A histidine on a loop of the target, with helices and strands nearby, is the landmark of this binding site. The target is a rhodanese domain-containing protein from Gammaproteobacteria, and the binder is a helical minibinder of 77 residues. All structures and outcomes here are computed predictions, and none has been measured in the laboratory.

Target sequence: MSLRTLPEIVAETKAGLHCLTPEAAREMLADEPNALVIDVREPGEVGEKRATGTINLPRGILEMKIPEYTTDPDTPIFLHCATGGRAALAAEALERMGFTRVSVIDCSCDEVMQALGAA

Starting binder: GESIEEIIRKIIEIIRELAELAKGNPRAERALRRYVWTFRWILRKSDEDDEFIRRELAKVLRHLEDLLRLLRRQQQQ

Predicted starting complex, target first:
Amino acid sequence: MSLRTLPEIVAETKAGLHCLTPEAAREMLADEPNALVIDVREPGEVGEKRATGTINLPRGILEMKIPEYTTDPDTPIFLHCATGGRAALAAEALERMGFTRVSVIDCSCDEVMQALGAA
Amino acid sequence: GESIEEIIRKIIEIIRELAELAKGNPRAERALRRYVWTFRWILRKSDEDDEFIRRELAKVLRHLEDLLRLLRRQQQQ
């Protein structure tokens, strides 16, 4: 009868995804020079600071823009947003496109910046 | 909290059950493979302090438990 809540949907979505702490992601990125680290926040949220080495591709246009960066389904892709929810939905969408190495950095964007550095 | 050995034991038990439940579900199979790789990667970091290892293993355990709950719920349908 009632709508499902966003936290409920996000938790269910995350359960089927590869989720990492920001510290684990940092360590793995050291070994992956071809990885894309994508911030799916809106540009207005990113504005003044973002994590070092990230590309800002807002959630709403991600699928349309990702081919400009890679067409290799085995490209390591790490996604983050403000709190992890949009990144989880983005990861689900990229997996539907056929990407096989998608990970969610499941934390706040502040924690991502602490682990990766701020630019 | 749980000792590192206890967490490892739980992870191995859950991976065994997930290997059966994920059959025929490509997304679940992929997620399981990714967490098995992460589990092994953490174990190779034995030179890190125990608190880092314990924390990262606990996170893997929690994610595997979430995946198990998801698959069990899907099978009840």

That histidine is the target's H18. The binder faces it with helix 2, while helix 3 runs past the target's A15, C19 and T21. Every mutation is made in the binder, and each trial is built on and compared with the running best, initially the starting design.

What happens with A31S, at a helix 2 alanine that just grazes the target's G16 and L17? The variant is far inferior by the score, and no reliable binding pose emerges. Serine adds a hydroxyl that may find no partner in this spot, and it favors a helix less than alanine does.

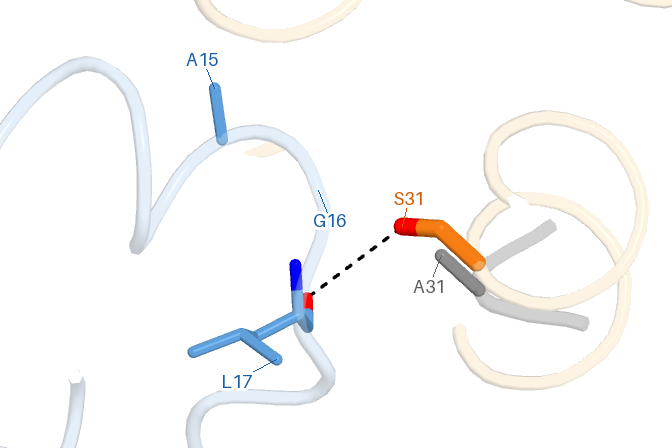
A31S near the target's A15, G16 and L17, with the old side chain gray, the new one orange and target residues blue. In every panel, a dashed line is a polar contact in that particular model; the text goes by what most predictions agree on, which may be fewer bonds.

How does L70K fare, replacing a helix 3 leucine that rests against the target's E12 and A15? By the score it is far inferior, and the binder cannot be placed with confidence. Lysine might in principle pair with E12, but the leucine's nonpolar contact with A15 probably matters more.

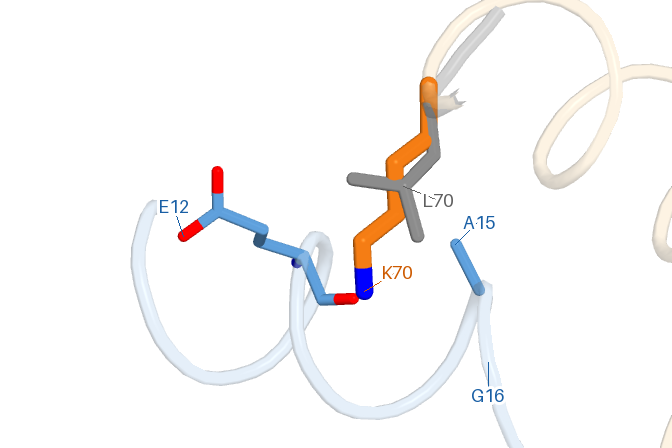
L70K beside the target's E12, A15 and G16, with the variant laid onto the earlier pose.

What comes of Y35K with K59L? Y35 on helix 2 hydrogen bonds to the backbone of the target's L17 and C19 and lies against L17 and H18, while K59 on helix 3 touches the target's T21. The pair is far inferior by the score.

The pose shifts. K35 bonds to the backbone of the target's K14 and L17 and touches A15, and L59 meets L20, T21 and D106. The binder's R34 trades its hydrogen bond to H18 for other contacts, and its R27 loses a salt bridge to the target's E95. Losing the tyrosine ring, which seems to hold the binder in register along the loop, is the likelier cause.

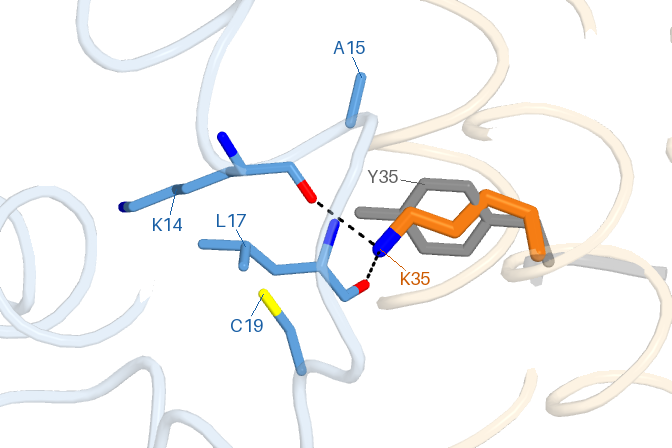
Y35K with the target's K14, A15, L17 and C19, with the old binder laid onto the variant's pose.

What if R27N and A31N are made together on helix 2? R27 forms the salt bridge with the target's E95, and A31 lightly touches its G16 and L17. The score puts this variant far below the running best, and its pose is uncertain. A second polar residue at 31 may repeat serine's problem, though the change at 27 cannot be separated from it.

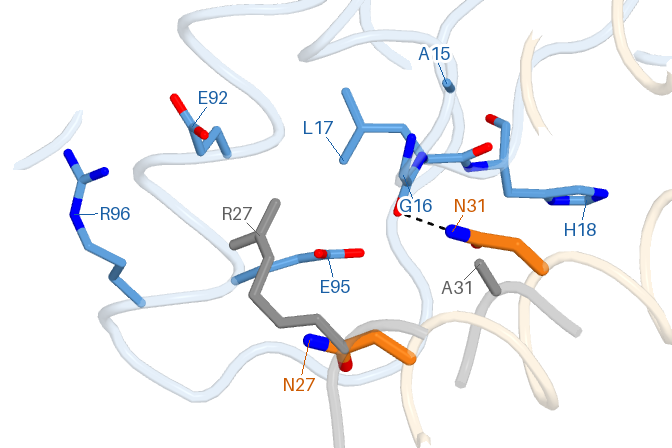
A31N and R27N near the target's A15 to H18, E92, E95 and R96.

How do R34T and K45R do as a pair? R34 on helix 2 hydrogen bonds to the target's H18, S103 and V102 backbone and lies against H18 and R101, while K45, in a loop, forms a salt bridge with the target's E27. The result is far inferior by the score, with no dependable pose. Suspicion falls on threonine, which is short, branched and probably unable to reach the V102 backbone.

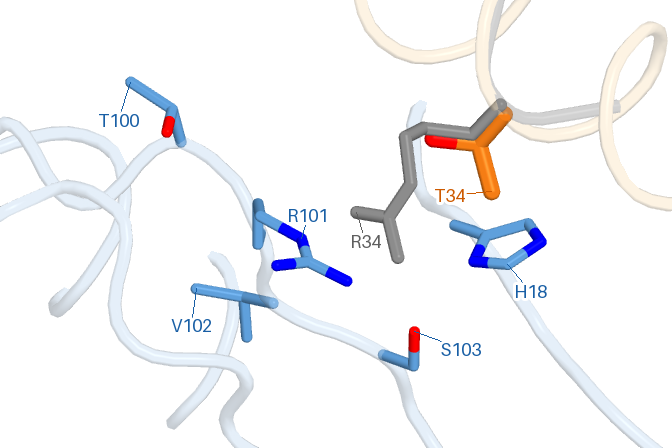
R34T near the target's H18 and T100 to S103, with the variant laid onto the earlier pose.

What about R34M with T38I? R34 links the target's H18 to its strand, and T38, a helical turn along, hydrogen bonds to H18 and touches the target's M28. This variant is far inferior by the score and yields no trustworthy pose. Both mutations put nonpolar side chains where hydrogen bonds to H18 had been, and either or both could be responsible.

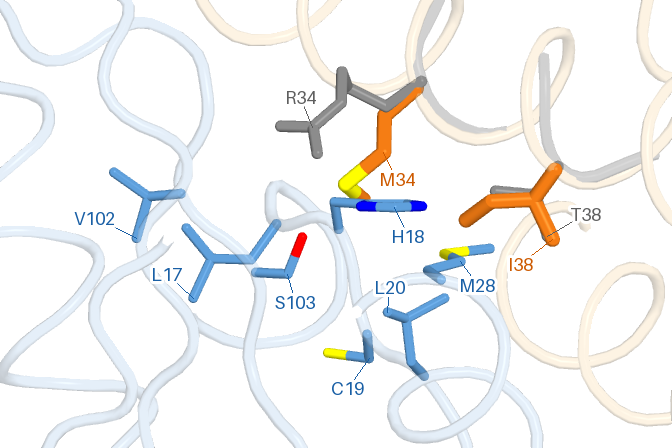
R34M and T38I near the target's L17 to L20, M28, V102 and S103, with the variant laid onto the earlier pose.

What does K45R do alone, at the loop lysine paired with the target's E27? It is superior by the score and becomes the running best. The salt bridge remains, and arginine's broad, flat charged group may engage the glutamate more fully. This points to R34T as the trouble in the earlier pairing.

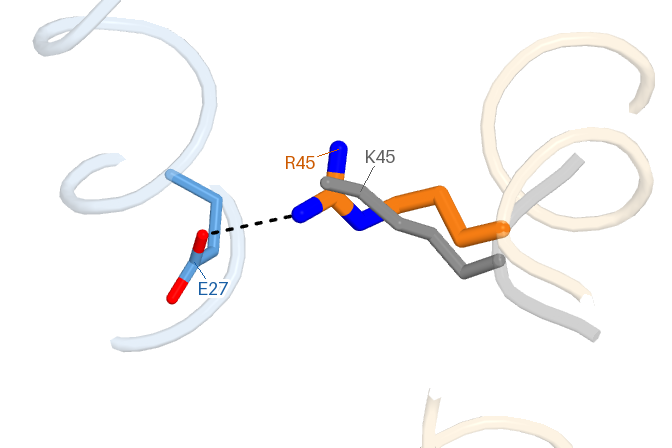
K45R beside the target's E27.

What follows from W41F with K59L? W41 on helix 2 lies against the target's A24, E27 and M28, and K59 touches its T21. The score ranks the pair as superior, so both are carried forward. F41 keeps E27 and M28 but leaves A24, and L59 only brushes T21. The smaller ring may sit more easily against the target helix, but the contacts do not explain the gain or show which mutation earns it.

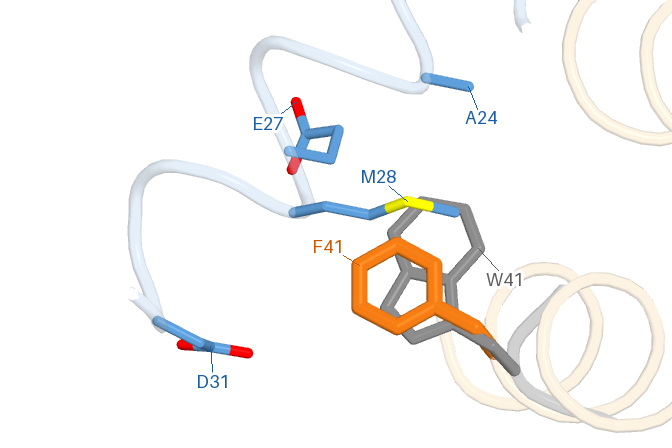
W41F with the target's A24, E27, M28 and D31.

How do A31V and L59H compare with the running best? A31 now just grazes the target's G16, and L59 its T21. Together they are superior by the score, and both are kept. V31 nestles against the target's L17 and H18, and H59 against L20 and T21, although the binder's R30 loses its salt bridge to E95. Each plausibly fills a gap, and valine does so without the polar group of serine or asparagine. Neither is tested alone.

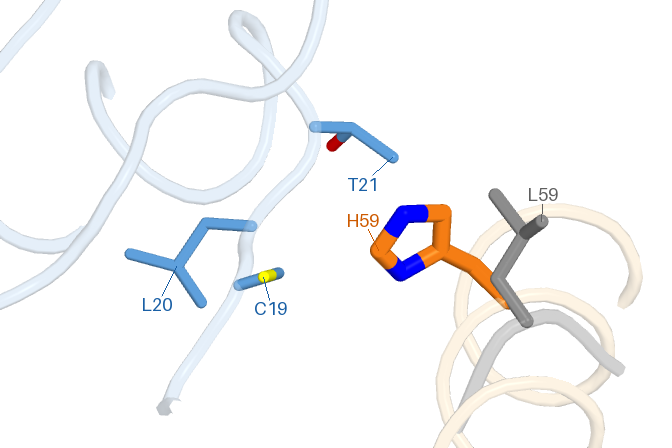
L59H with the target's C19, L20 and T21.

What is the effect of W37F, at a helix 2 tryptophan resting on the target's M28? The score is about level, so the running best stands. F37 also rests on M28, and a few contacts appear elsewhere, including the binder's H59 with the target's C19. Either aromatic ring seems able to cover the methionine.

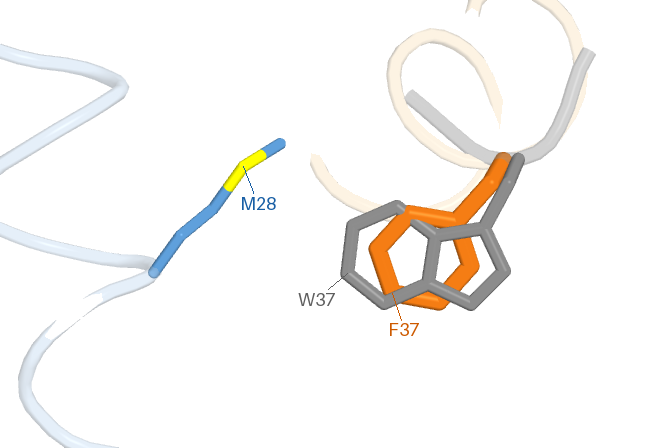
W37F beside the target's M28.

Where does L18V with R34Q land? The binder's L18, on helix 1, has no lasting target contact, while R34 engages the target's H18, R101, V102 and S103. The variant is on a par by the score and is not adopted. V18 stays clear of the target. Q34 gives up R101 and S103 but still touches H18 and bonds to the V102 backbone, and the binder's R30 regains E95. A long polar side chain apparently suffices in this design, even without a charge.

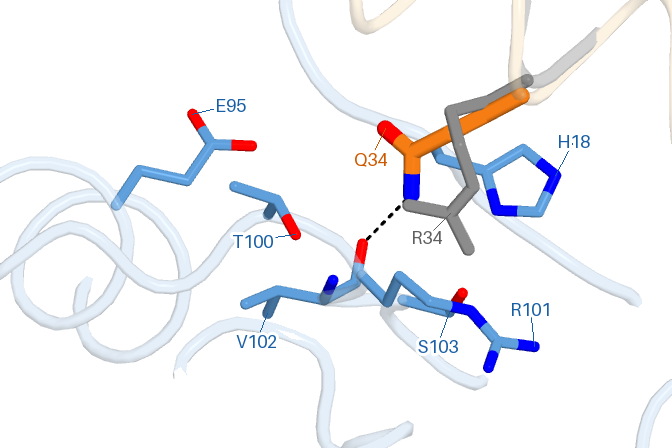
R34Q near the target's H18, E95 and T100 to S103.

What does R27K do, given that R27 now bonds to the target's G16 backbone as well as pairing with E95? By the score little changes, and the arginine stays. K27 only skims both residues, while the binder's R30 picks up the target's T100. The arginine's bonds therefore look dispensable, at least when a positive charge remains nearby.

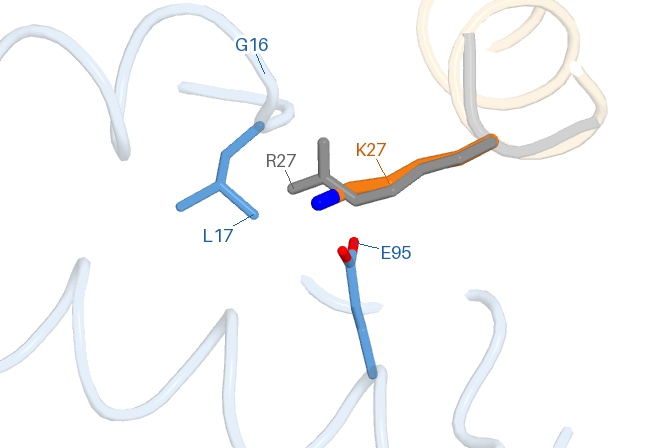
R27K near the target's G16, L17 and E95.

And if R27K is joined by F52W? R27 holds the target's G16 and E95, and F52 on helix 3 brushes its E23 and E27. The two designs are comparable by the score, so neither mutation is kept. K27 and W52 both make only glancing contact, and the binder's R34 comes close to the like-charged R101 of the target. The larger ring seems to find nothing more to grip.

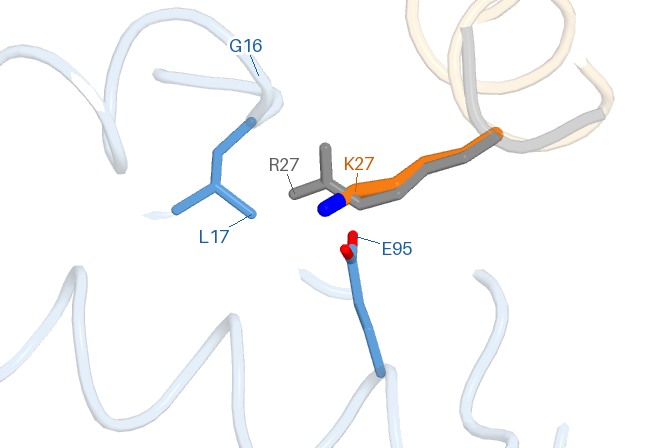
R27K, from the variant that also carries F52W, near the target's G16, L17 and E95.

How does R27I with R45A turn out? R27 bonds to the target's G16 and E95, and R45 lies along and pairs with the target's E27. The variant is inferior by the score and is set aside. I27 hardly reaches E95 and A45 has no stable contact, and new touches on the target's T100 and G16 do not compensate. Removing two positive charges that face glutamates is the likely cost, though their shares are unknown.

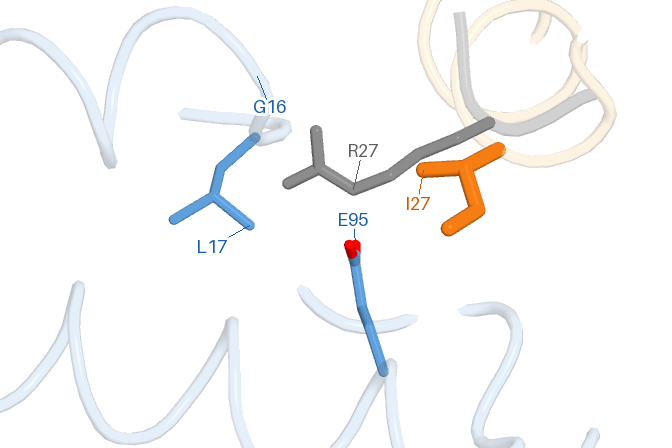
R27I near the target's G16, L17 and E95.

What happens when R27K meets R34Q, replacing the arginines that reach the target's G16 and E95 and its H18 and neighboring strand? The score is essentially unchanged, as is the running best. K27 makes only faint contact, Q34 retains H18 and the V102 backbone, and the binder's R30 pairs with E95. R30 may be making up for some of what is lost.

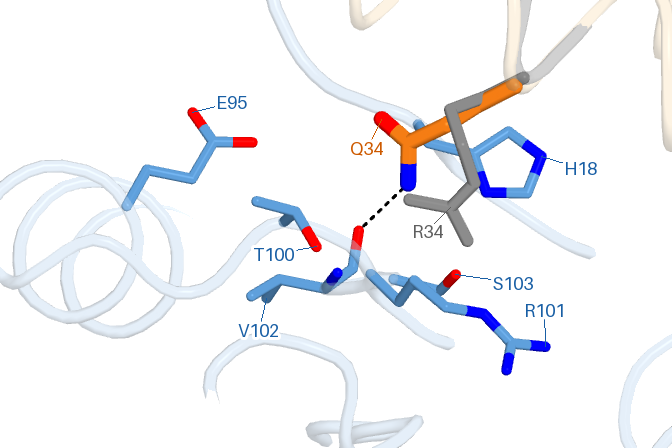
R34Q, from the variant that also carries R27K, near the target's H18, E95 and T100 to S103.

What of I8A with R34Q? I8 on helix 1 makes no regular target contact, whereas R34 spans the target's H18 and strand. By the score this is roughly a tie, and the pair is not carried forward. A8 remains off the interface, and Q34 again touches H18 and bonds to the V102 backbone. Those two contacts, common to every glutamine variant, may be the core of this position's job.

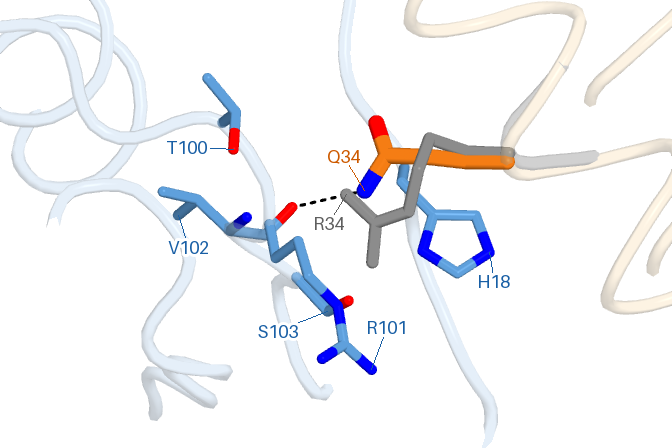
R34Q, from the variant that also carries I8A, near the target's H18 and T100 to S103.

What results from R27M with T38I? R27 bonds to the target's G16 and E95, and T38 hydrogen bonds to its H18 and touches M28. The pair is far inferior by the score, and no convincing pose is found. Both variants containing T38I fare this way, which suggests that the threonine's hydroxyl matters, although that mutation is never tested alone.

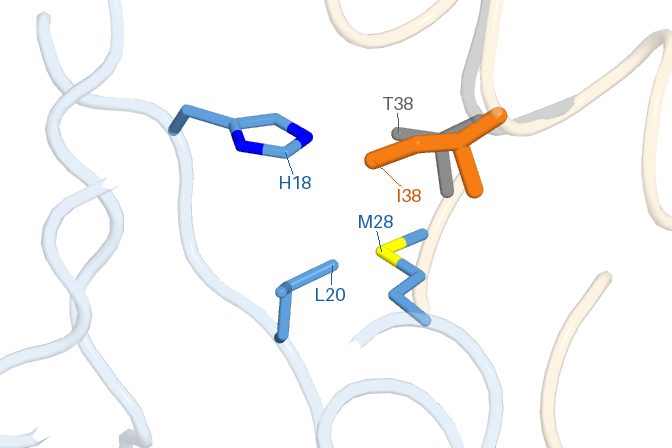
T38I near the target's H18, L20 and M28, with the variant laid onto the earlier pose.

The best design overall comes from the A31V and L59H trial and differs from the start by A31V, W41F, K45R and K59H. It is far superior to the start by the score, and its interface is predicted with confidence.

Final binder: GESIEEIIRKIIEIIRELAELAKGNPRAERVLRRYVWTFRFILRRSDEDDEFIRRELAHVLRHLEDLLRLLRRQQQQ

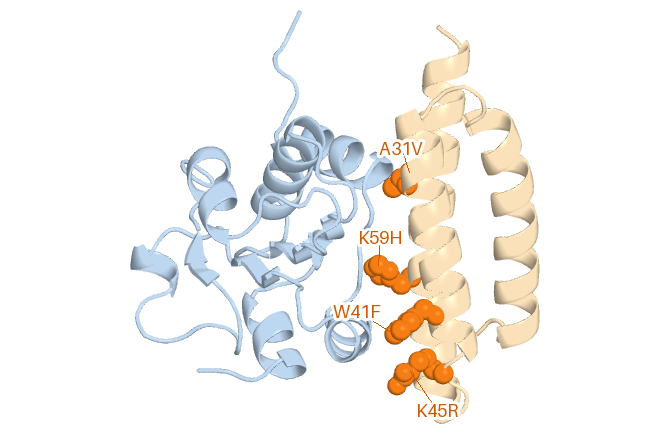
The whole final complex, with the target pale blue, the binder pale orange and the side chains that differ from the start as orange spheres.

The predictions favor a binder whose helix 2 surrounds the target's H18. That means a small nonpolar residue such as valine at 31, tyrosine at 35 to bond to the loop backbone, threonine at 38 to bond to H18, and a long polar residue, arginine or glutamine, at 34 to reach the V102 backbone. Aromatic rings at 37 and 41 cover the target's M28. At the edges, arginine at 45 suits the target's E27, and either arginine or lysine serves at 27, near E95. On helix 3, the favored design has histidine at 59 against the target's L20 and T21, and leucine at 70 against A15.

The clearest things to avoid are serine at 31 and lysine at 70, each damaging alone in the predictions. Evidence from paired mutations also argues against asparagine at 31, threonine at 34, lysine at 35, isoleucine at 38, and removing the positive charges at 27 and 45 together.